# Shaping a nanobody against the toxin RelE

The starting design is a nanobody with no reliably predicted position on its target, the addiction module toxin RelE from Gammaproteobacteria. All structures and binding effects described here are predictions, not measurements.

Target sequence: MLTLEYATQFKKDFKKIAKLPIPDVVEVGHVIKLLQLGETLPDKYVDHMLSGNWQGYRDCHVKPDLLLIYKADNNSLKLARIGTHSELFR

Starting nanobody: ELQLVESGGGLVQAGGSLTVSCAASGRTVSDYVMGWSRQAPGKERELVAVILIIDLTSYADTVKGRFTISRDNAKNTLYLQMNSLKPEDTAMYYCAAQSPATVGKNYWGQGTQVTVSG

Backbone model:
């Protein structure tokens, strides 16, 4: 199971997410847990590689407009950002 | 199968403190994303606190600074410490766990009643 790491900006992003109804917050945590286990995400999460400023990172859609930007390597899962498309890609 | 049982509810005076617990069995609590919700009579169920991963916790604005969620993996138990209780904190308190195998499926306990008298 990968060691979780997260940036200061992710902690800030998460404060807004934590105000959502509990089922939505739990789904965020479920996706993070799947990634931590090295599981392939179900197709509905639209998991894909990013490029440009985010080269080496991946993006998945926990909800249609709730995106998680992350990077996994052999030992760690790095959580970079979470938020809406407009917040993360302005 | 994961089973969740809340306990520790009761009657408490305004300004007092109370800890509610959620004992998990059948599965290890560290494998789940856990949280607490509450429902007062005639109101919708509302998120109180969540613990996602190692250090990531979050709270509803109405309880921030007064409530603390924690998890004891050795005891397979989730806790909610409630301080500076107010009459509006009166509710049935539920713990929940998100299944790692089935996205969107939650396990809920039966709830424990917390009543705050003024």
């Amino acid at each position: 199971m990968l060691t979780l790491e997260y940036a200061t900006q992710f902690k800030k992003d998460f404060k807004k997410i934590a105000k959502l109804p509990i089922p939505d917050v739990v789904e965020v945590g479920h996706v993070i847990k799947l990634l931590q286990l090295g599981e392939t995400l179900p197709d509905k999460y639209v998991d894909h590689m990013l490029s440009g400023n985010w080269q080496g990172y991946r993006d998945c859609h926990v909800k249609p407009d709730l995106l998680l930007i992350y990077k996994a390597d052999n030992n760690s899962l790095k959580l970079a950002r979470i938020g809406t498309h407009s917040e993360l890609f302005r | 199968e994961l089973q969740l049982v809340e306990s520790g509810g009761g009657l408490v005076q305004a300004g007092g403190s109370l800890t509610v617990s959620c004992a998990a069995s059948g599965r290890t609590v560290s494998d789940y994303v856990m949280g607490w919700s509450r429902q007062a009579p005639g109101k919708e169920r509302e998120l109180v606190a969540v613990i996602l991963i190692i250090d990531l916790t979050s709270y509803a604005d109405t309880v921030k600074g007064r409530f603390t969620i924690s998890r004891d993996n050795a005891k397979n138990t989730l806790y909610l410490q409630m301080n500076s209780l107010k009459p509006e904190d009166t509710a049935m308190y539920y713990c929940a766990a998100q299944s790692p195998a089935t996205v969107g499926k939650n396990y809920w306990g039966q709830g424990t009643q917390v009543t705050v008298s003024g």

Numbering runs sequentially along each chain, not by an antibody scheme. Every change is in the nanobody, and each round builds on the working design, the best so far.

## The CDR loops and their side chains

Does Leu52Phe with Ser58Asp in CDR2 and Asn106Asp in CDR3 give RelE a stronger partner? No, a weaker one is predicted. The changes add a ring and negative charge, but neither design docks clearly enough to show why that hurts.

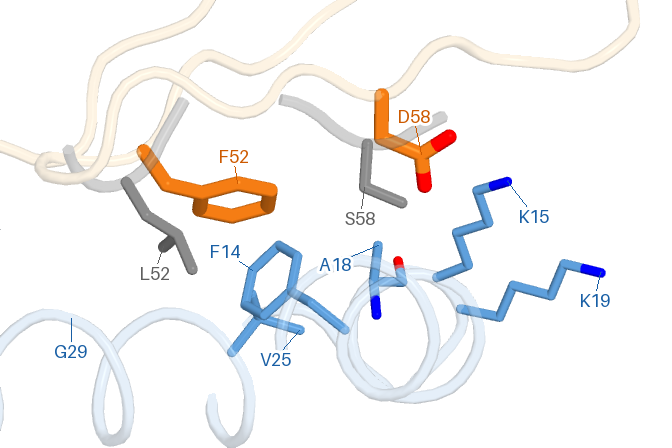
Leu52Phe and Ser58Asp near RelE's Phe14, Ala18 and Val25, with old side chains gray, new ones orange and target residues blue. Dashes in these pictures mark polar contacts in a single prediction; the discussion ignores those that don't recur across predictions.

What is the verdict on Leu56Gln in CDR2 with Val103Ile in CDR3? Unfavourable; modelled binding goes down. Making position 56 polar may cost useful hydrophobic surface, though no dependable contacts confirm this.

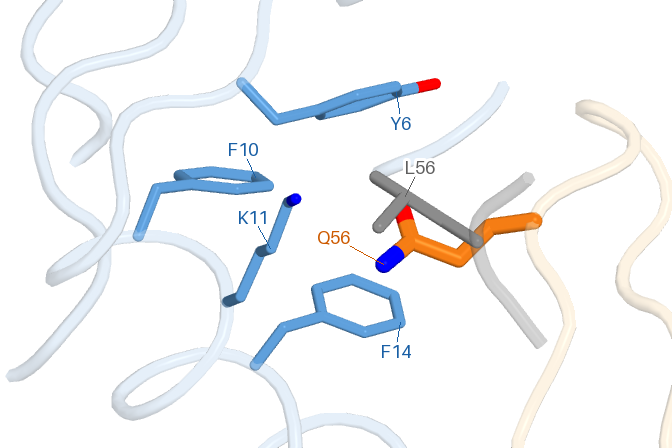
Leu56Gln beside RelE's Tyr6, Phe10, Lys11 and Phe14.

What happens to binding with Val50Ile and Leu52Ile in CDR2 plus Thr102Arg in CDR3? It is expected to stay put, so the starting design stays. Both isoleucines are conservative swaps, and even with arginine's added charge the placement remains uncertain.

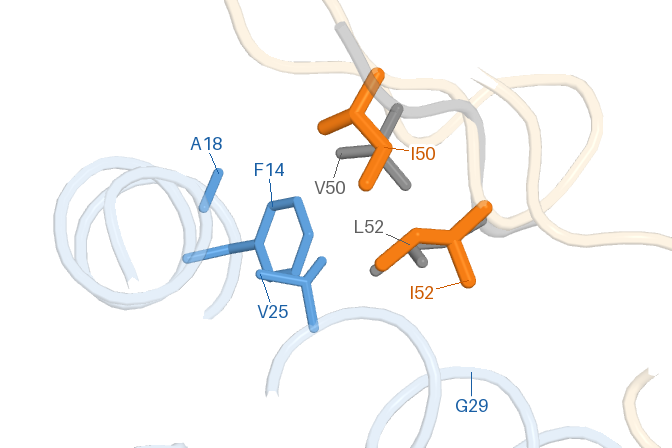
Leu52Ile and Val50Ile near RelE's Phe14, Val25 and Gly29.

Is Val33Ala in CDR1 with Ser99Thr in CDR3 a downgrade? No, it is computed as a lateral move, and is not kept. Trimming one small side chain and enlarging another leaves the docking unresolved.

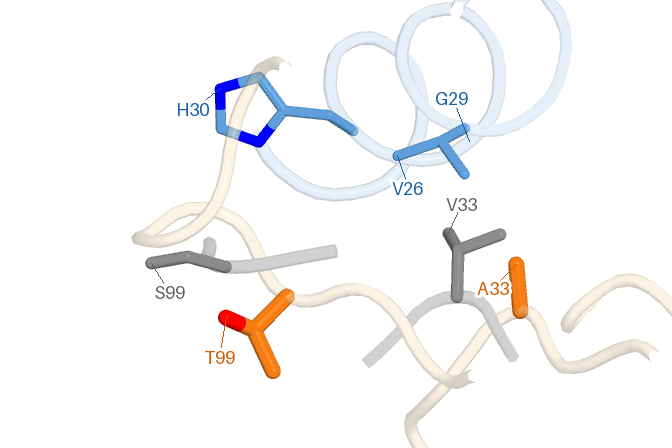
Val33Ala and Ser99Thr near RelE's Val26, Gly29 and His30.

True or false: Leu52Tyr with Val103Trp strengthens binding? False; predicted binding gets weaker. The large rings may be hard to accommodate, but the model is too uncertain to say.

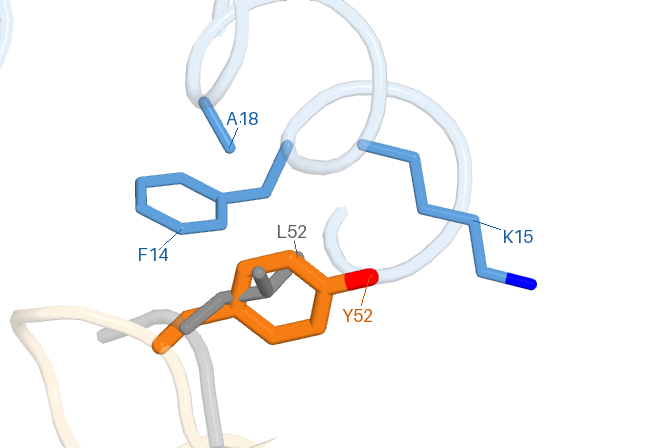
Leu52Tyr near RelE's Phe14, Lys15 and Ala18, with the old binder laid onto the new pose.

Do Ser30Glu in CDR1, Leu56Trp and Ala101Ile in CDR3 do anything to binding at all? Yes, together they weaken it in the model. Each adds bulk, and no trustworthy interface emerges to explain the loss.

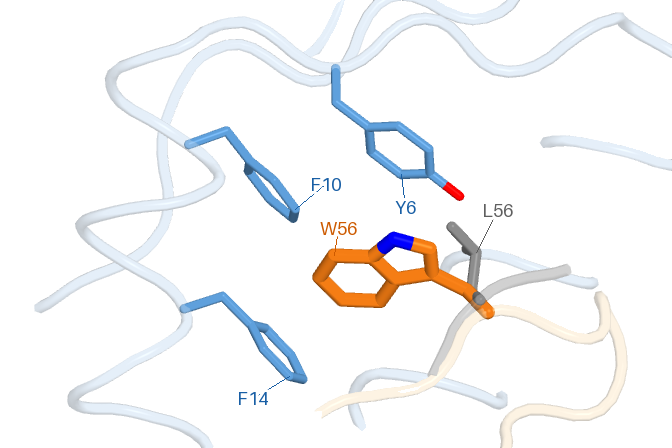
Leu56Trp near RelE's Tyr6, Phe10 and Phe14, with the old binder laid onto the new pose.

Does Asp55Leu with Leu56Tyr, both in CDR2, make a stronger partner? No, a weaker one is expected. Removing a charge and adding a ring fails to settle the nanobody, for reasons that remain unclear.

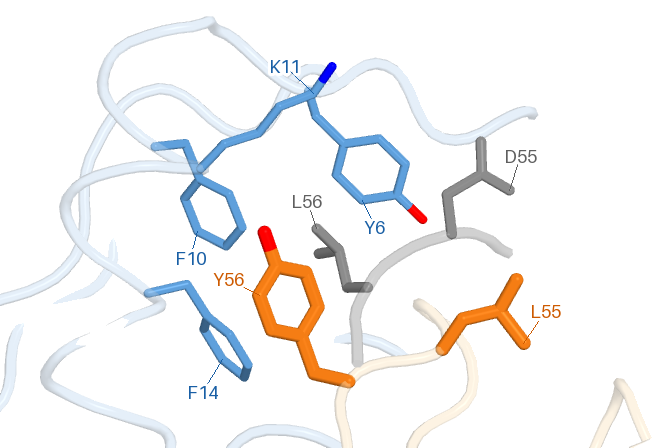
Leu56Tyr and Asp55Leu near RelE's Tyr6, Phe10 and Phe14.

What verdict goes to Leu52Met, Asp55Tyr and Thr102Leu? Unfavourable; computed binding falls. With the placement still in doubt, extra hydrophobicity alone seems insufficient.

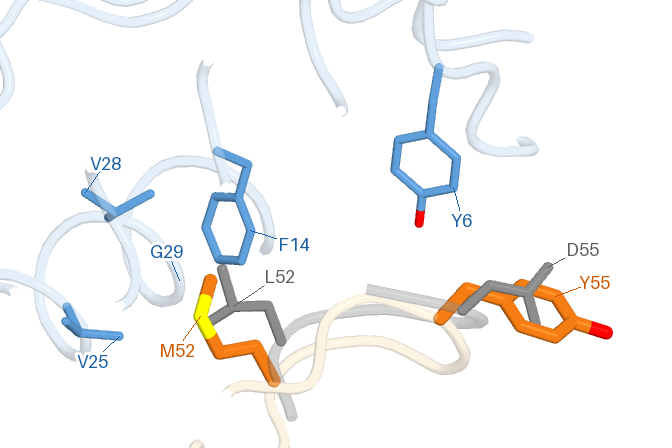
Leu52Met and Asp55Tyr near RelE's Tyr6, Phe14 and Val25.

What happens when Leu52Phe is paired with Ser58Leu? Predicted binding goes down, again without a clear docking. Phe52 loses alongside either an acidic or an oily residue at 58, so the ring, the missing serine or both could be responsible.

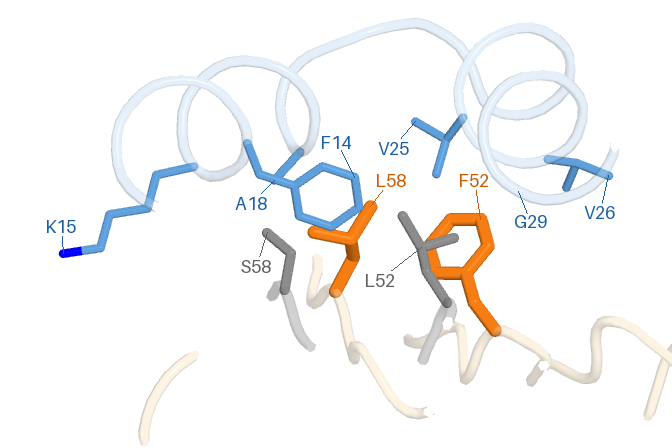
Leu52Phe and Ser58Leu near RelE's Phe14, Ala18 and Val25.

Should Leu52Tyr with Val103Gln be considered a downgrade? Yes, a predicted downgrade, with no reliable contacts to inspect. Every variant with a ring at 52 has lost ground, which suggests limited room, although that change never comes alone.

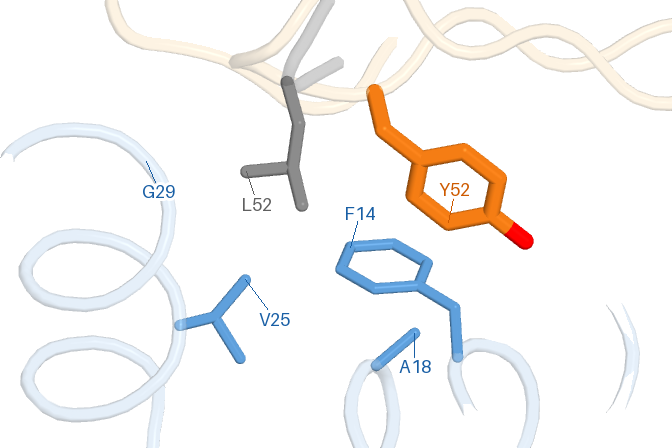
Leu52Tyr beside RelE's Phe14, Ala18, Val25 and Gly29.

## CDR3, CDR1 and the helix around RelE's His30

True or false: Val103Ser with Lys105Leu, at CDR3 positions with no established contacts, strengthens binding? True; predicted binding improves greatly, and this becomes the working design. The nanobody now takes a definite position, with Ser103 hydrogen bonding to RelE's Glu27 and Leu105 grazing RelE's Val26. Leucine plausibly suits that nonpolar neighbour better than lysine does, but this round cannot divide the credit.

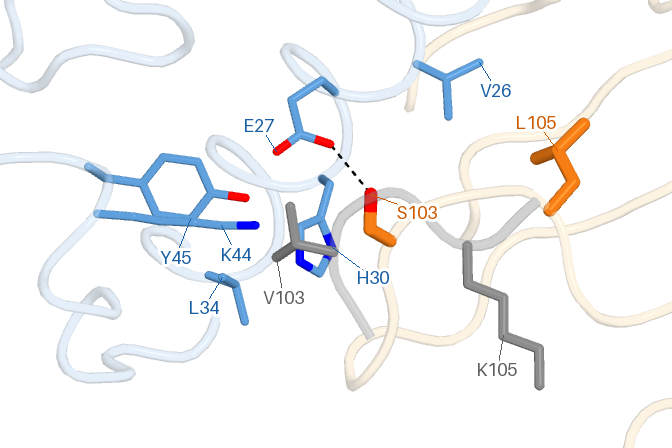
Val103Ser and Lys105Leu near RelE's Val26, Glu27 and His30.

The nanobody's Val33 rests on RelE's Gly29, and its Thr102 backbone hydrogen bonds to RelE's His30. Do Val33Asn and Thr102Ser do anything to binding? Yes, they strengthen it in the model, and both are kept.

Asn33 still lies against Gly29 and adds a hydrogen bond to its backbone, which glycine's lack of a side chain probably leaves accessible. Ser102 retains the His30 bond. Elsewhere, the nanobody's Ile54 gains a backbone hydrogen bond to RelE's Tyr6 and contact with its Ile32, while Pro100 in CDR3 leaves RelE's Lys33.

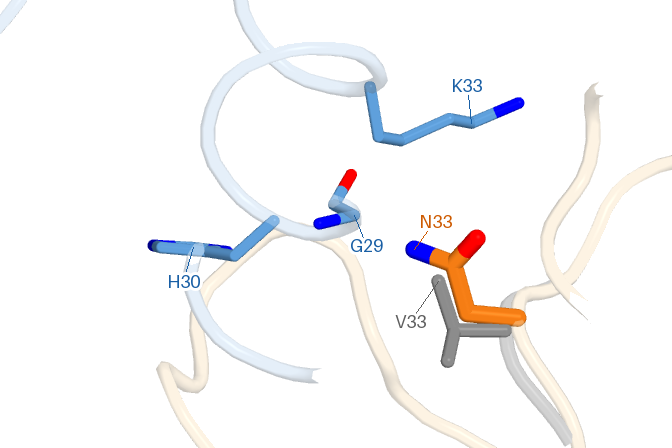
Val33Asn beside RelE's Gly29, His30 and Lys33.

Asn33 now bonds to RelE's Gly29, Ser103 only brushes RelE's Val26 and His30, and Leu105 skims that same valine. Do Asn33Ala, Ser103Val and Leu105Lys give RelE a stronger partner? No, a far weaker one is predicted, and the changes are dropped. The nanobody loses its defined placement. Alanine cannot make asparagine's hydrogen bond, and lysine returns a charge beside a nonpolar spot; either could contribute.

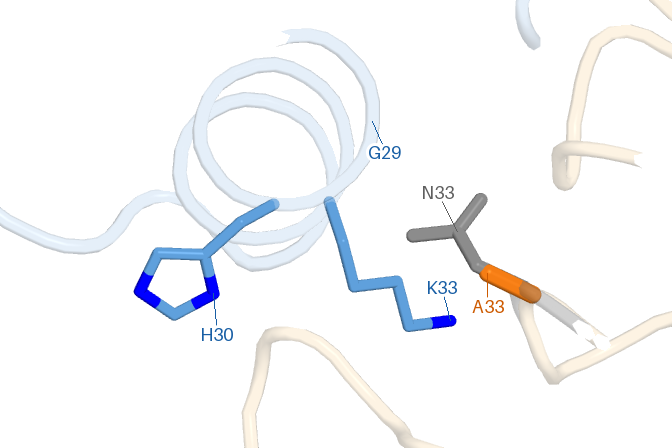
Asn33Ala near RelE's Gly29, His30 and Lys33, with the variant laid onto the earlier design's pose.

## CDR2 and the aromatic patch around RelE's Phe10

Ile54 nestles among RelE's Tyr6, Phe10, Ile32 and Leu79. Ser58 touches RelE's Ala18 and Val25 and bonds to the Ala18 backbone, while Pro100 leans on RelE's Leu37. What is the verdict on Ile54Phe, Ser58Met and Pro100Gln? Unfavourable; modelled binding drops sharply, and none is kept.

Phe54 reaches RelE's Leu4 and Phe14 but gives up Ile32 and the Tyr6 bond. Met58 reaches RelE's Ile22 but loses the Ala18 bond, and Gln100 stays on Leu37. The Asn33 bond and Leu52 contact with RelE's Gly29 also disappear, suggesting that the added bulk displaces the loops.

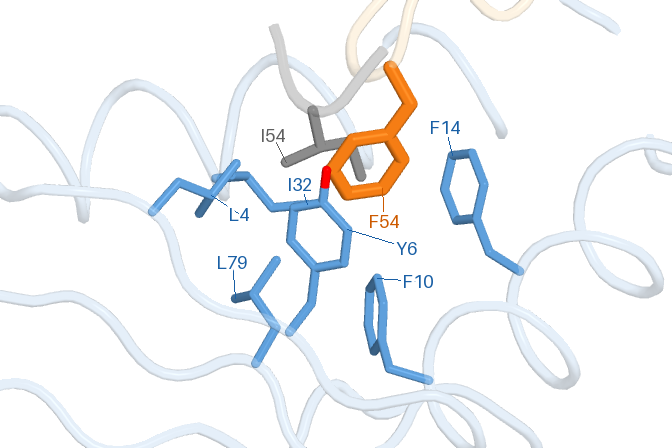
Ile54Phe among RelE's Leu4, Tyr6, Phe10, Phe14, Ile32 and Leu79.

Leu56 lies against RelE's Lys11 and Phe14. Ser103 and Gly104 lightly touch RelE's Val26, with the serine also brushing His30. What happens with Leu56Phe, Ser103Val and Gly104Asp? Predicted binding goes up, and all three join the working design.

Phe56 keeps leucine's contacts and adds RelE's Tyr6 and Phe10, plausibly filling out an aromatic cluster. Val103 settles against His30, and Asp104 only grazes Val26. The nanobody's Pro100 gains a backbone hydrogen bond to His30, though its Ile54 loses hold of Tyr6. Valine's return hints that Leu105 matters more than Ser103 in their earlier joint gain.

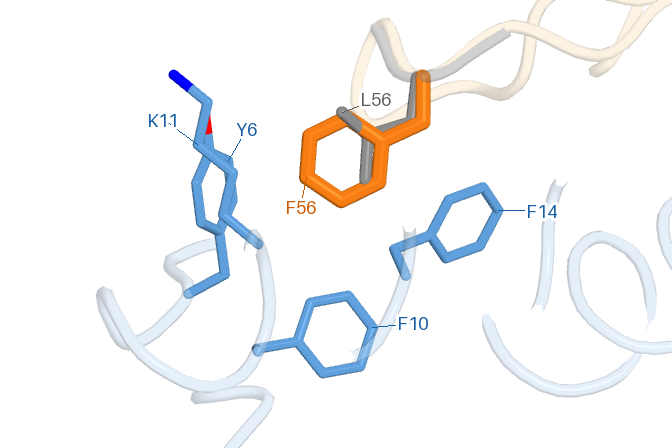
Leu56Phe among RelE's Tyr6, Phe10, Lys11 and Phe14.

Thr28 in CDR1 has no lasting target contact, Phe56 spans the aromatic patch, and Val103 rests on RelE's His30. Is the Thr28Pro, Phe56Ile and Val103Ser variant a downgrade? Yes, a computed downgrade, so the working design stands.

Pro28 makes no lasting contact either, and Ser103 still meets His30. Ile56 touches only RelE's Phe14 and Ala18. Ile54 regains RelE's Tyr6 but loses its Leu4 and Leu79, and Ser58 no longer packs against Ala18. The shorter, branched residue at 56 probably covers the patch less well.

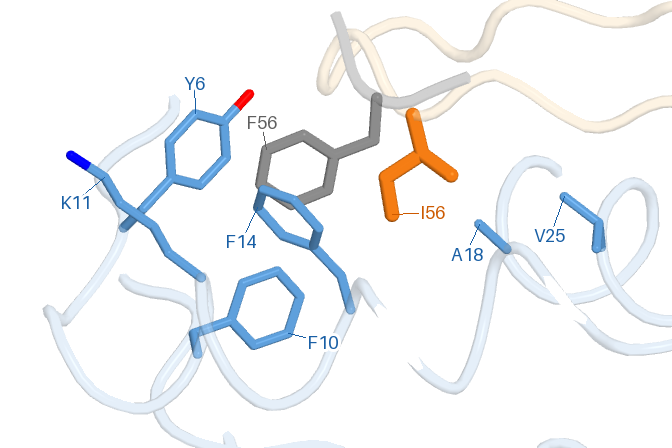
Phe56Ile near RelE's Tyr6, Phe10, Phe14 and Ala18.

Leu52 contacts RelE's Phe14, Val25 and Gly29, Ile53 contacts RelE's Leu4, Ile32 and Lys33, and Phe56 covers the aromatic patch. True or false: Leu52Ile, Ile53Tyr and Phe56Asn strengthen binding? False; predicted binding gets much weaker.

Ile52 loses Gly29, Asn56 keeps only Phe14, and the nanobody's Ile54 trades RelE's Leu4, Ile32 and Leu79 for Tyr6. Tyr53 adds contact with Gly29 and a hydrogen bond to the Lys33 backbone, and the nanobody's Gln98 bonds to RelE's Val26 backbone. These bonds apparently cannot repay the lost hydrophobic packing.

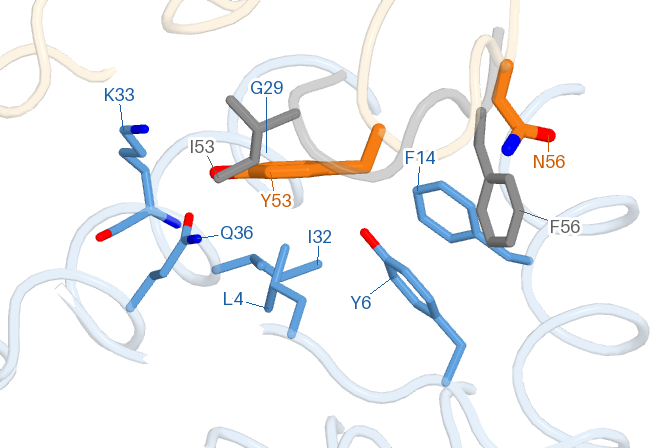
Ile53Tyr and Phe56Asn near RelE's Leu4, Tyr6, Phe14, Ile32 and Lys33.

## The whole interface

The best design carries Val33Asn, Leu56Phe, Thr102Ser, Gly104Asp and Lys105Leu, with position 103 back at valine. Its interface is confidently modelled, and its predicted binding is far better than the starting design's.

Final nanobody: ELQLVESGGGLVQAGGSLTVSCAASGRTVSDYNMGWSRQAPGKERELVAVILIIDFTSYADTVKGRFTISRDNAKNTLYLQMNSLKPEDTAMYYCAAQSPASVDLNYWGQGTQVTVSG

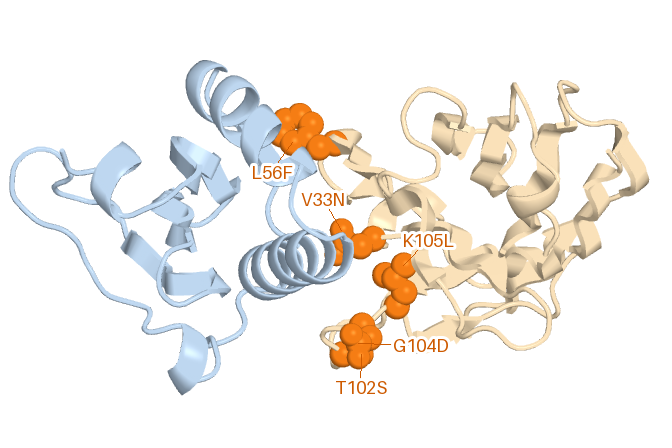
The final complex, with RelE pale blue, the nanobody pale orange and side chains that differ from the start as orange spheres.

What does RelE want from a binder? The predictions favour a closely fitted hydrophobic CDR2. Aliphatic Leu52, Ile53 and Ile54 cover the surface around RelE's Leu4, Val25, Ile32 and Leu79, while Phe56 meets RelE's Tyr6, Phe10 and Phe14. The nanobody's Val50 and framework Leu47 cover RelE's Ile22.

They also favour compact polar residues where RelE's backbone is within reach: Asn33 at its Gly29, and Ser58 at its Ala18. CDR3 surrounds RelE's His30 with backbone bonds from Pro100 and Ser102 and packing from Gln98 and Val103, while nonpolar Leu105 lies on RelE's Val26.

The predictions disfavour variants with rings at 52, 53 or 54, larger residues at 58, or lysine at 105. At 56, only phenylalanine features in a gain; glutamine, tyrosine and tryptophan lose in the poorly placed starting design, and isoleucine and asparagine lose in the docked one. Because every round combines changes, these preferences remain inferences.